Mutational analysis of a minibinder against a TetR regulatory protein

The target was a TetR regulatory protein from Actinomycetes, with the sequence: MRVDARRNRDRLVAVATAVIAEHGPAASLNEIAQRAGVGAGTLYRHFPTRESLLLEVFTTRIETLCERARELAQSRSPGDALTAWLEAFLQHCLTDRGLAETIMKAPPGADLDCAAKLHTAGADLVARAQQAGVVRTGLEVEDILQLTIGIALAADGPGRAKRLLSFAFDGLRA

The starting design was a 66-residue minibinder: KPTPYERRLLIYAFLQYFKYSFLNGGGDEDEARKLFRRFKRFAKRFLDDDDDFDFDFEDFLDFLLR

The two are predicted to dock like this:
């Protein structure tokens, strides 16, 4: 891959991430190209569909979540780390409902690299919380993650989603 | 404690995941029974004292097929 082509692609993803964070998932592809300093043709060559760009934005957010999980594991008690991480995950799902639905609807397994990364990060935090005796044993991390996505999609607003997640935390406690 | 409405939203939130997992898994009764066992195990751990939660396999299957 040529260095300048990879640089343009990374720039497009970074700009798309920022624009979607500011204006939501309906952000204009033309606006993204304009803010990235590339032509519309260049955008289309890298991302032939809106969906292909959104999936890349989602991958970037999941990688950020995985890094956040490592940071929280280093800086917080196991229970607080899991709670803070699930709140961050909930916020991503609320911001990017279309991608949250895509993850929920995806076939089980490792077909999506981002789903596998998310599962690994969550499993580590859950295991630490279980080892510390603050979270019940016998829970599967996939169910906890999918409940969090389901809350984001079912709630009638961010305040409701936050309350529902806090009730889910009550169910996680040892 | 969650209100009865909030309990229904939690159950519904989790059921949506199982509906899409069912459709992706081919949508047959064997898949539905596997998912129901997983749903019950999960729901039992998150529902406090709810003796009124009487959600059997036929209720679950009806939800999946809507």
């Amino acid at each position: 891959m040529r260095v300048d082509a990879r640089r343009n692609r990374d720039r497009l993803v970074a700009v798309a991430t920022a624009v979607i964070a500011e204006h939501g998932p309906a952000a204009s592809l033309n606006e993204i190209a304009q803010r990235a300093g590339v032509g519309a043709g260049t955008l289309y060559r890298h991302f032939p569909t809106r969906e292909s760009l959104l999936l890349e934005v989602f991958t970037t957010r999941i990688e950020t979540l995985c890094e956040r999980a490592r940071e929280l594991a280093q800086s917080r008690s196991p229970g607080d780390a899991l709670t803070a991480w699930l709140e961050a995950f909930l916020q991503h799902c609320l911001t990017d409902r279309g991608l949250a639905e895509t993850i929920m609807k995806a076939p089980p397994g490792a077909d999506l690299d981002c789903a596998a990364k998310l599962h690994t990060a969550g499993a580590d935090l859950v295991a630490r919380a279980q080892q510390a005796g603050v979270v019940r044993t016998g829970l599967e991390v996939e169910d906890i993650l999918q409940l969090t996505i389901g809350i984001a999609l079912a709630a009638d607003g961010p305040g409701r989603a936050k309350r529902l997640l806090s009730f889910a935390f009550d169910g996680l406690r040892a | 404690k969650p209100t009865p409405y909030e309990r229904r939203l939690l159950i519904y939130a989790f059921l949506q995941y199982f509906k899409y997992s069912f459709l992706n898994g081919g949508g047959d009764e064997d898949e539905a029974r596997k998912l129901f066992r997983r749903f019950k195990r999960f729901a039992k751990r998150f529902l406090d004292d709810d003796d009124d939660f009487d959600f059997d396999f036929e209720d679950f299957l009806d939800f999946l097929l809507r």

All structures and binding outcomes described here were predicted by computation, and none was measured.

The first variant put glutamate in place of binder Tyr5, which lay against target Arg160, and tyrosine in place of Phe46, which touched target Leu147, Ala168 and Gly171. Predicted binding was on a par with the starting design, which was retained. Glu5 only grazed Arg160, while Tyr46 left Leu147 and hydrogen-bonded to the Ala168 backbone, so gains and losses may have cancelled.

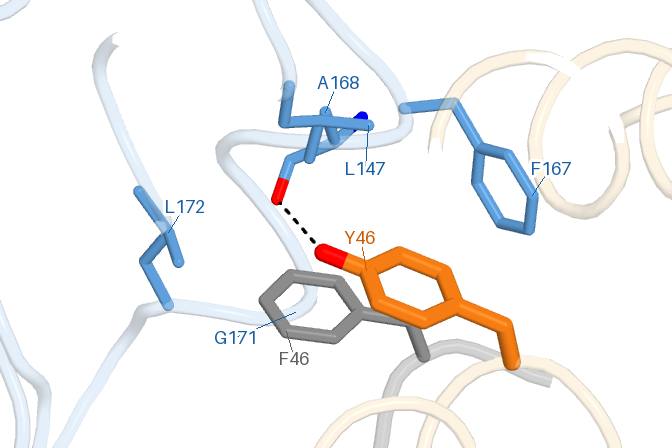
Tyrosine in place of Phe46 near target Leu147 and Ala168, with the old binder laid onto the new pose (old side chain gray, new one orange, target residues blue). Dashes in these pictures mark polar contacts in a single prediction; some don't hold up in repeat predictions, and the text doesn't count them.

Methionine in place of binder Arg38, which formed a salt bridge with target Asp143, was paired with asparagine in place of Arg45, which brushed target Arg136 and Gly171. The pair seemed to leave predicted affinity far lower. The binder could not be placed reliably. Losing the salt bridge may have mattered, but neither mutation was tested alone.

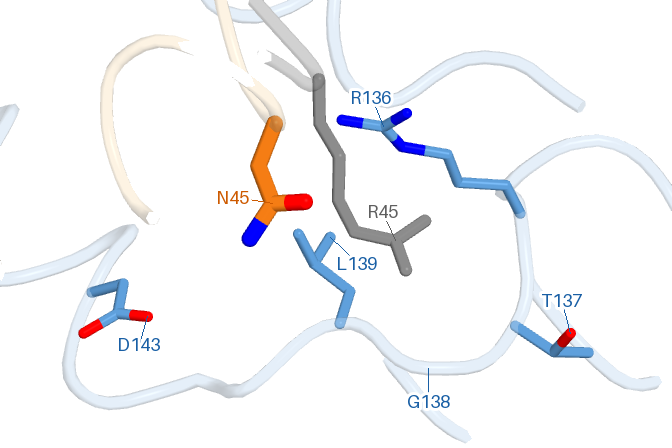
Asparagine in place of Arg45, with target Arg136 and Asp143.

In the binder's first helix, isoleucine replaced Ala13, which rested on target Gly150 and Ile151, and glutamine replaced Tyr20, which met target Met104 and Lys105. Modelled affinity was compromised. Ile13 additionally reached target Ala154, but Gln20 kept only a faint contact with Met104. Either crowding at position 13 or loss of the aromatic ring could have been responsible.

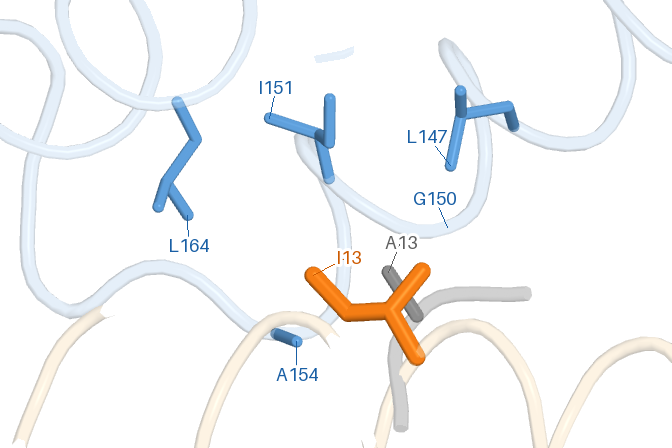
Isoleucine in place of Ala13, with target Gly150, Ile151 and Ala154.

Leucine was put in place of Pro2, a binder loop residue lying against target Phe167. Introduced into the starting design, it produced a loss in predicted binding. Leu2 still touched Phe167, but binder Glu6 no longer did, suggesting that leucine fitted this arrangement less well.

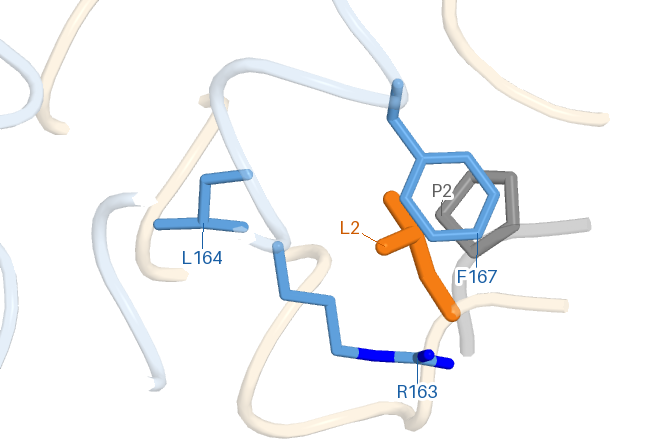
Leucine in place of Pro2, with target Arg163 and Phe167.

Threonine in place of Phe46 altered the binder's second helix where it met target Leu147, Ala168 and Gly171. The computed result was a loss of binding relative to the starting design. No dependable pose emerged, possibly because a small polar side chain could not cover this nonpolar patch.

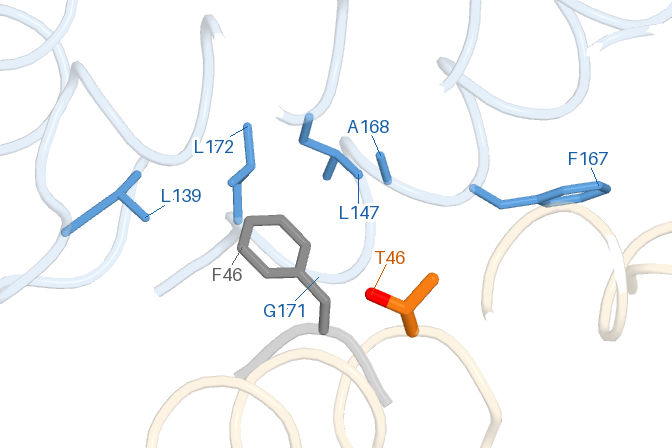
Threonine in place of Phe46, with target Leu147, Ala168 and Gly171.

Another variant had leucine in place of binder Tyr17, which leaned on target Gln146. This appeared to leave predicted affinity lower. Leu17 still met Gln146, but binder Phe14 and Asn24 lost their respective contacts with target Asp143 and Pro107. The larger ring may have helped to seat the helix.

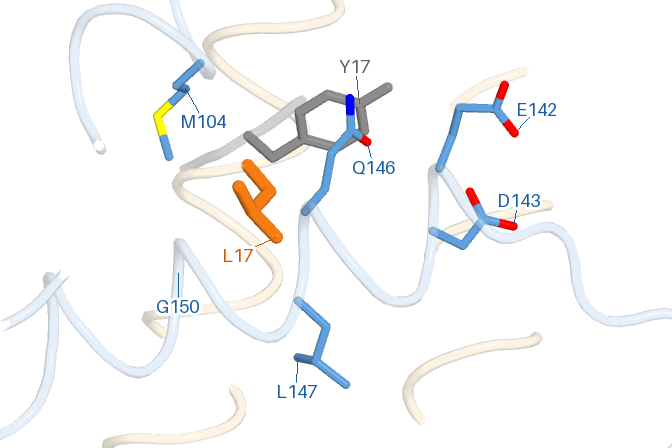
Leucine in place of Tyr17, with target Met104 and Gln146.

Methionine was tried in place of binder Asn24, which touched target Pro107. Predicted affinity was essentially unaltered, and the mutation was not kept. Met24 found no lasting partner, while binder Tyr12 reached target Ala154, so the Pro107 contact was probably minor or replaceable.

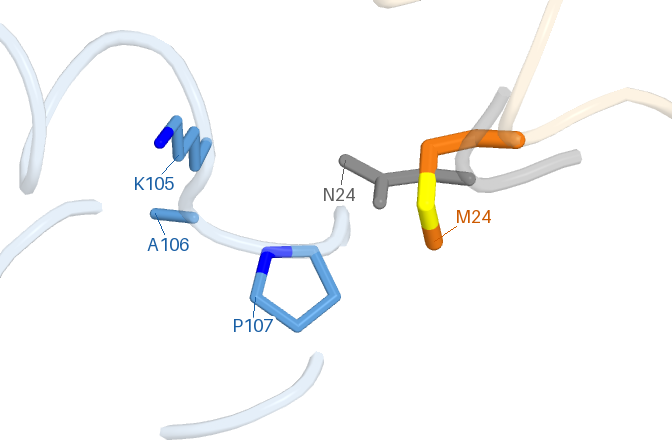
Methionine in place of Asn24, with target Lys105 and Pro107.

Leucine in place of binder Pro2 was then combined with glutamine in place of Asn24, positions that contacted target Phe167 and Pro107 respectively. Together they produced a loss in modelled binding. The pose was uncertain, and since Leu2 alone had been unfavorable, Gln24 need not have contributed.

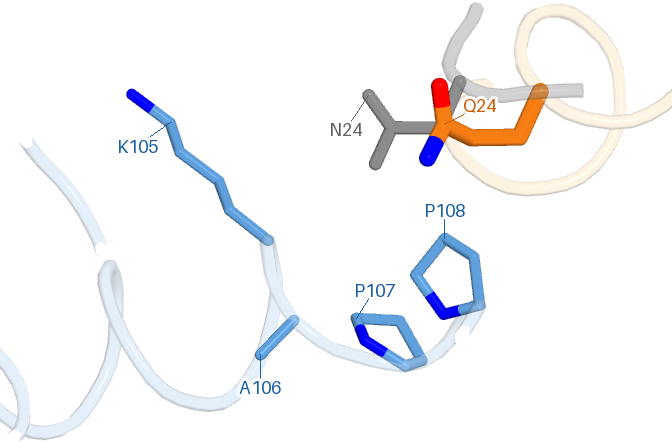
Glutamine in place of Asn24, with target Lys105 and Pro107.

Glutamine was put in place of binder Glu6, which formed salt bridges with target Arg160 and Arg163 and lay against Leu164 and Phe167. The result was a large gain in predicted binding, and this variant became the best design so far. Of those partners Gln6 kept only Phe167, and the binder shifted: Pro2 moved to target Asp170 and Gly171, Leu10 reached target Ala168, and Tyr5 and Leu9 left Arg160. The salt bridges may have held the helix in a less favorable position.

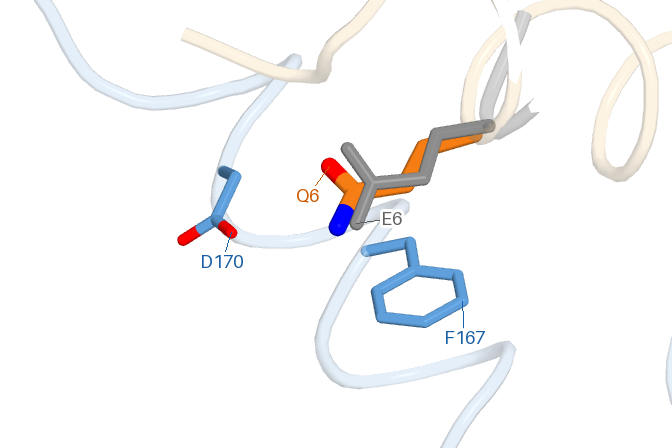
Glutamine in place of Glu6 near target Phe167 and Asp170, with the old binder laid onto the new pose.

With Gln6 retained, glutamate was put in place of binder Leu9, which now touched target Leu164 and Phe167. This seemed to leave predicted affinity where it was, and it was not adopted. Glu9 kept Phe167 and formed a salt bridge with target Arg160 but gave up Leu164, apparently an even exchange.

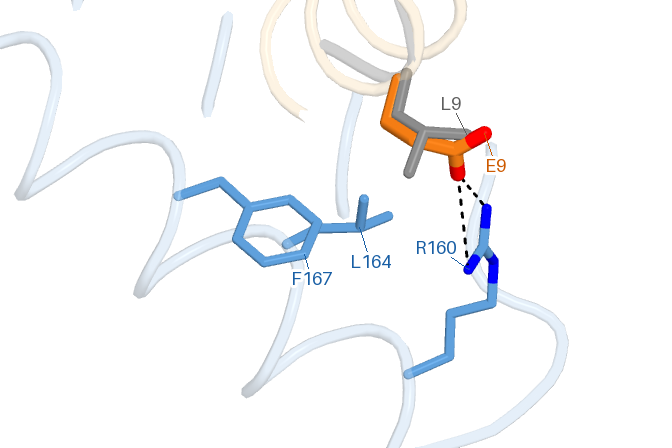
Glutamate in place of Leu9, with target Arg160, Leu164 and Phe167.

Glutamate was also tried in place of binder Tyr17, which lay across target Met104, Gln146 and Ile149 and hydrogen-bonded to Gln146. Computed affinity was severely compromised. No reliable complex was obtained, but a short, charged side chain would be expected to substitute poorly for a ring on this largely nonpolar surface.

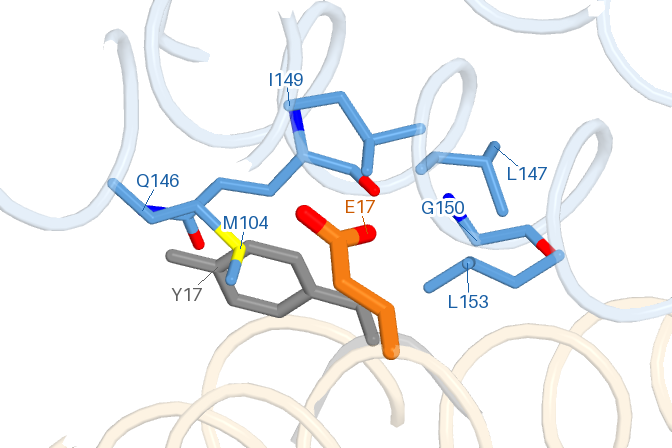
Glutamate in place of Tyr17, laid onto the earlier pose beside target Met104, Gln146 and Ile149.

Leucine was put in place of binder Gln6, which rested on target Phe167. Introduced into the best design so far, it produced a large loss in predicted binding. The binder's position was left unresolved. Since leucine is also uncharged, the advantage of glutamine probably involved its polar amide or its shape as well as its neutrality.

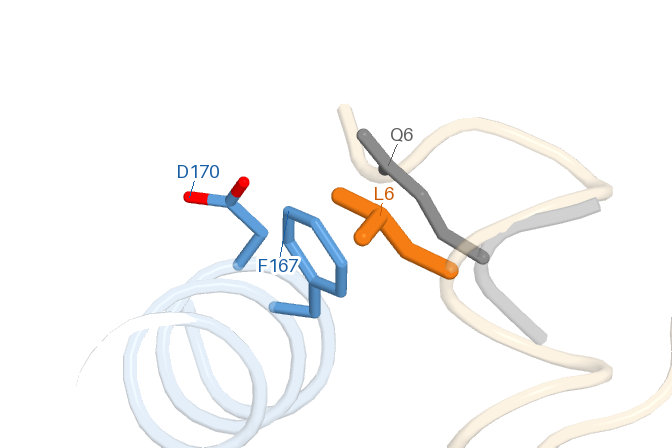
Leucine in place of Gln6, laid onto the earlier pose beside target Phe167 and Asp170.

The next variant had leucine in place of binder Pro2, which now lay against target Asp170 and Gly171. Predicted binding showed a gain over the best design so far, and Leu2 was carried forward. It kept both contacts, while binder Gln6 gained a hydrogen bond to Asp170, and Tyr5 and Phe46 reached target Phe167 and Ala168 respectively. The same mutation had been unfavorable alongside Glu6, so its value probably depended on the shifted pose.

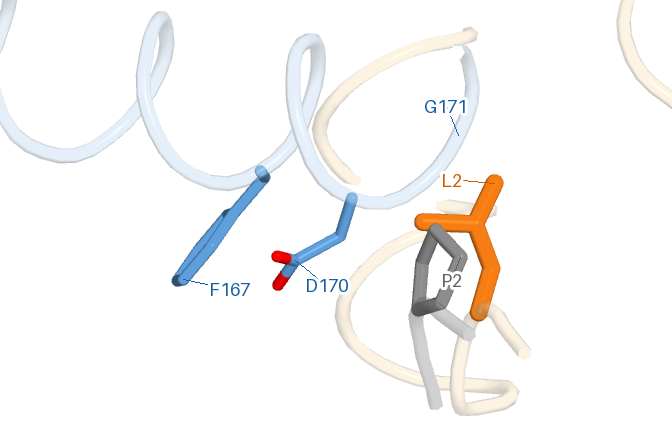
Leucine in place of Pro2, with target Phe167, Asp170 and Gly171.

Glutamine in place of binder Leu10, which sat among target Leu147, Phe167 and Ala168, was paired with arginine in place of Tyr20, which touched target Glu101, Met104 and Leu153 and hydrogen-bonded to Glu101. The two seemed to leave predicted affinity much lower. The complex could not be modelled with confidence. Both mutations brought more polar groups to mostly nonpolar surfaces, a plausible cause, although their effects could not be separated.

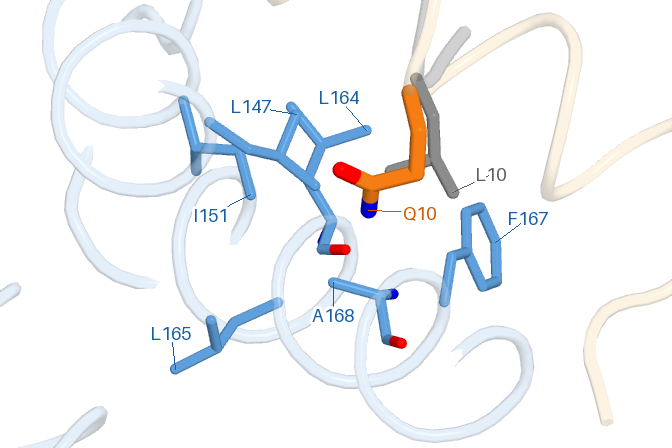
Glutamine in place of Leu10, laid onto the earlier pose beside target Leu147, Phe167 and Ala168.

Methionine in place of binder Leu2, beside target Asp170 and Gly171, was combined with glutamate in place of Arg45, which had a salt bridge to target Asp143, a backbone hydrogen bond to Arg136 and a contact with Glu140. Modelled affinity was compromised. Glu45 formed a salt bridge with Arg136 instead of Asp143. Met2 kept the leucine's partners, but binder Tyr5 lost its contact with target Phe167, and Gln6 its bond to Asp170. Either mutation could have caused the decline.

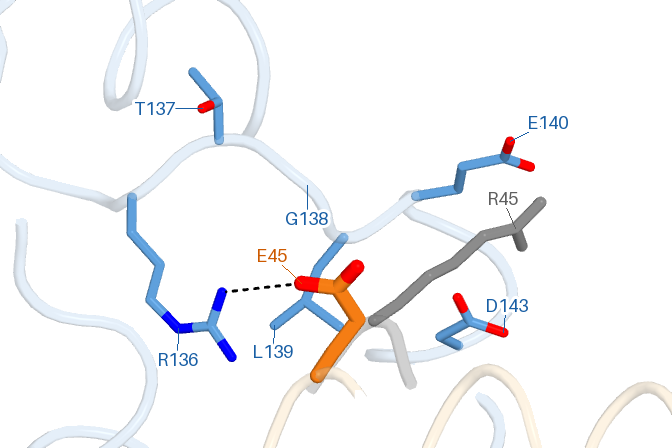
Glutamate in place of Arg45, with target Arg136, Glu140 and Asp143.

Glutamate in place of binder Leu9, which lay against target Leu164 and Phe167, was tried with lysine in place of binder Arg38, which by then had no consistent partner on the target. Together they produced a gain in predicted binding, and both were carried forward. Glu9 formed a salt bridge with target Arg160, this time keeping Leu164 as well as Phe167, while Lys38 made no lasting contact. Adding a charge pair without sacrificing packing may explain the gain. However, Glu9 alone had made no net difference before Leu2 was adopted, so a contribution from Lys38 could not be excluded.

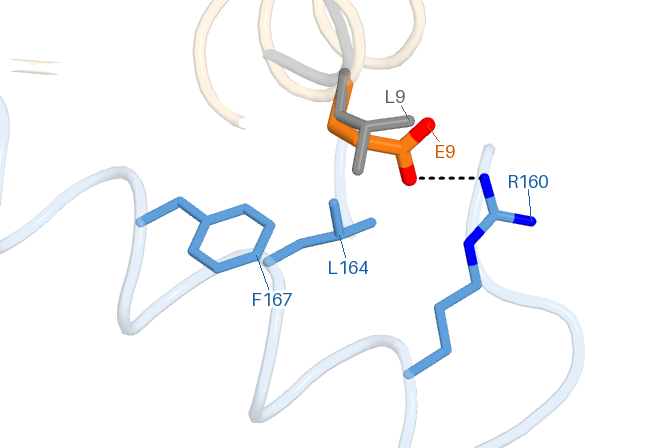
Glutamate in place of Leu9, with target Arg160, Leu164 and Phe167.

Lysine was put in place of binder Phe46, which nestled against target Leu139, Leu147, Ala168, Gly171 and Leu172 and made a backbone hydrogen bond to Arg136. The computed result was a large loss of binding relative to the best design so far. Lys46 kept the Arg136 bond and added one to the backbone of target Gly138, but of the five nonpolar partners it retained only Leu139, and binder Leu10 parted from Leu147. The new polar contacts, including a salt bridge from binder Asp48 to Arg136, apparently could not compensate for the missing ring.

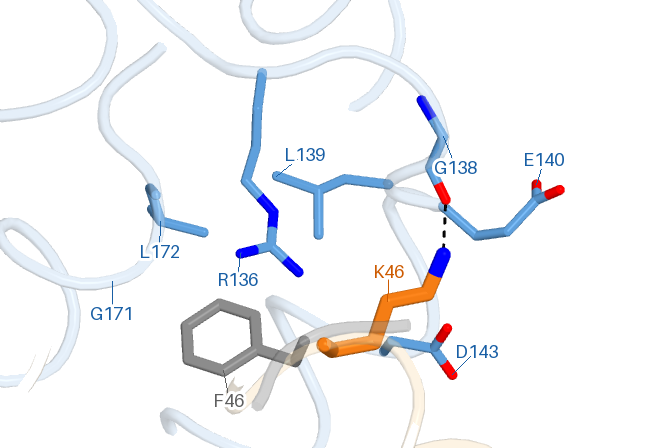
Lysine in place of Phe46, with target Arg136, Gly138 and Leu139.

The best design overall carried leucine in place of Pro2, glutamine in place of Glu6, glutamate in place of Leu9 and lysine in place of Arg38. It was predicted to bind far better than the starting design, through a confidently modelled interface, and had the sequence: KLTPYQRRELIYAFLQYFKYSFLNGGGDEDEARKLFRKFKRFAKRFLDDDDDFDFDFEDFLDFLLR

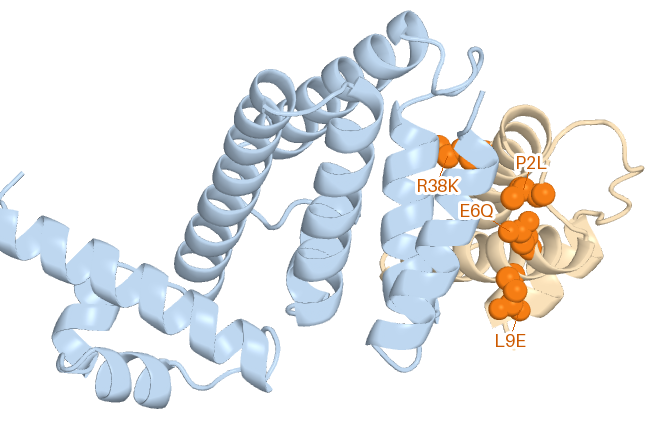
The whole final complex, with the target pale blue, the binder pale orange and the side chains that differ from the start as orange spheres.

Taken together, the predictions favored a binder that covered the target's nonpolar surface from two helices. On the second helix, position 46 called for an aromatic ring against target Leu139, Leu147, Ala168, Gly171 and Leu172. Phenylalanine served, and tyrosine was tolerated in a double mutant of the starting design. On the first helix, tyrosine at position 17, over target Met104, Gln146 and Ile149, was preferred to both leucine and glutamate. Binder Leu10, the small Ala13 and the aromatic Tyr20 also appeared worth keeping, as did Arg45 opposite target Asp143, although each was changed only alongside another residue.

Near the binder's amino terminus, the predictions favored a neutral, polar glutamine at position 6 beside target Phe167 and Asp170, and leucine at position 2 only once that glutamine was present. Glutamate at position 9, within reach of target Arg160, was favored in the company of Leu2 and Lys38. They argued against threonine or lysine at position 46, loss of the ring at position 17, and glutamate or leucine at position 6. Salt bridges alone were a poor guide to predicted affinity: the largest gain came with the removal of two, and a new one did not rescue a variant that had lost its nonpolar packing.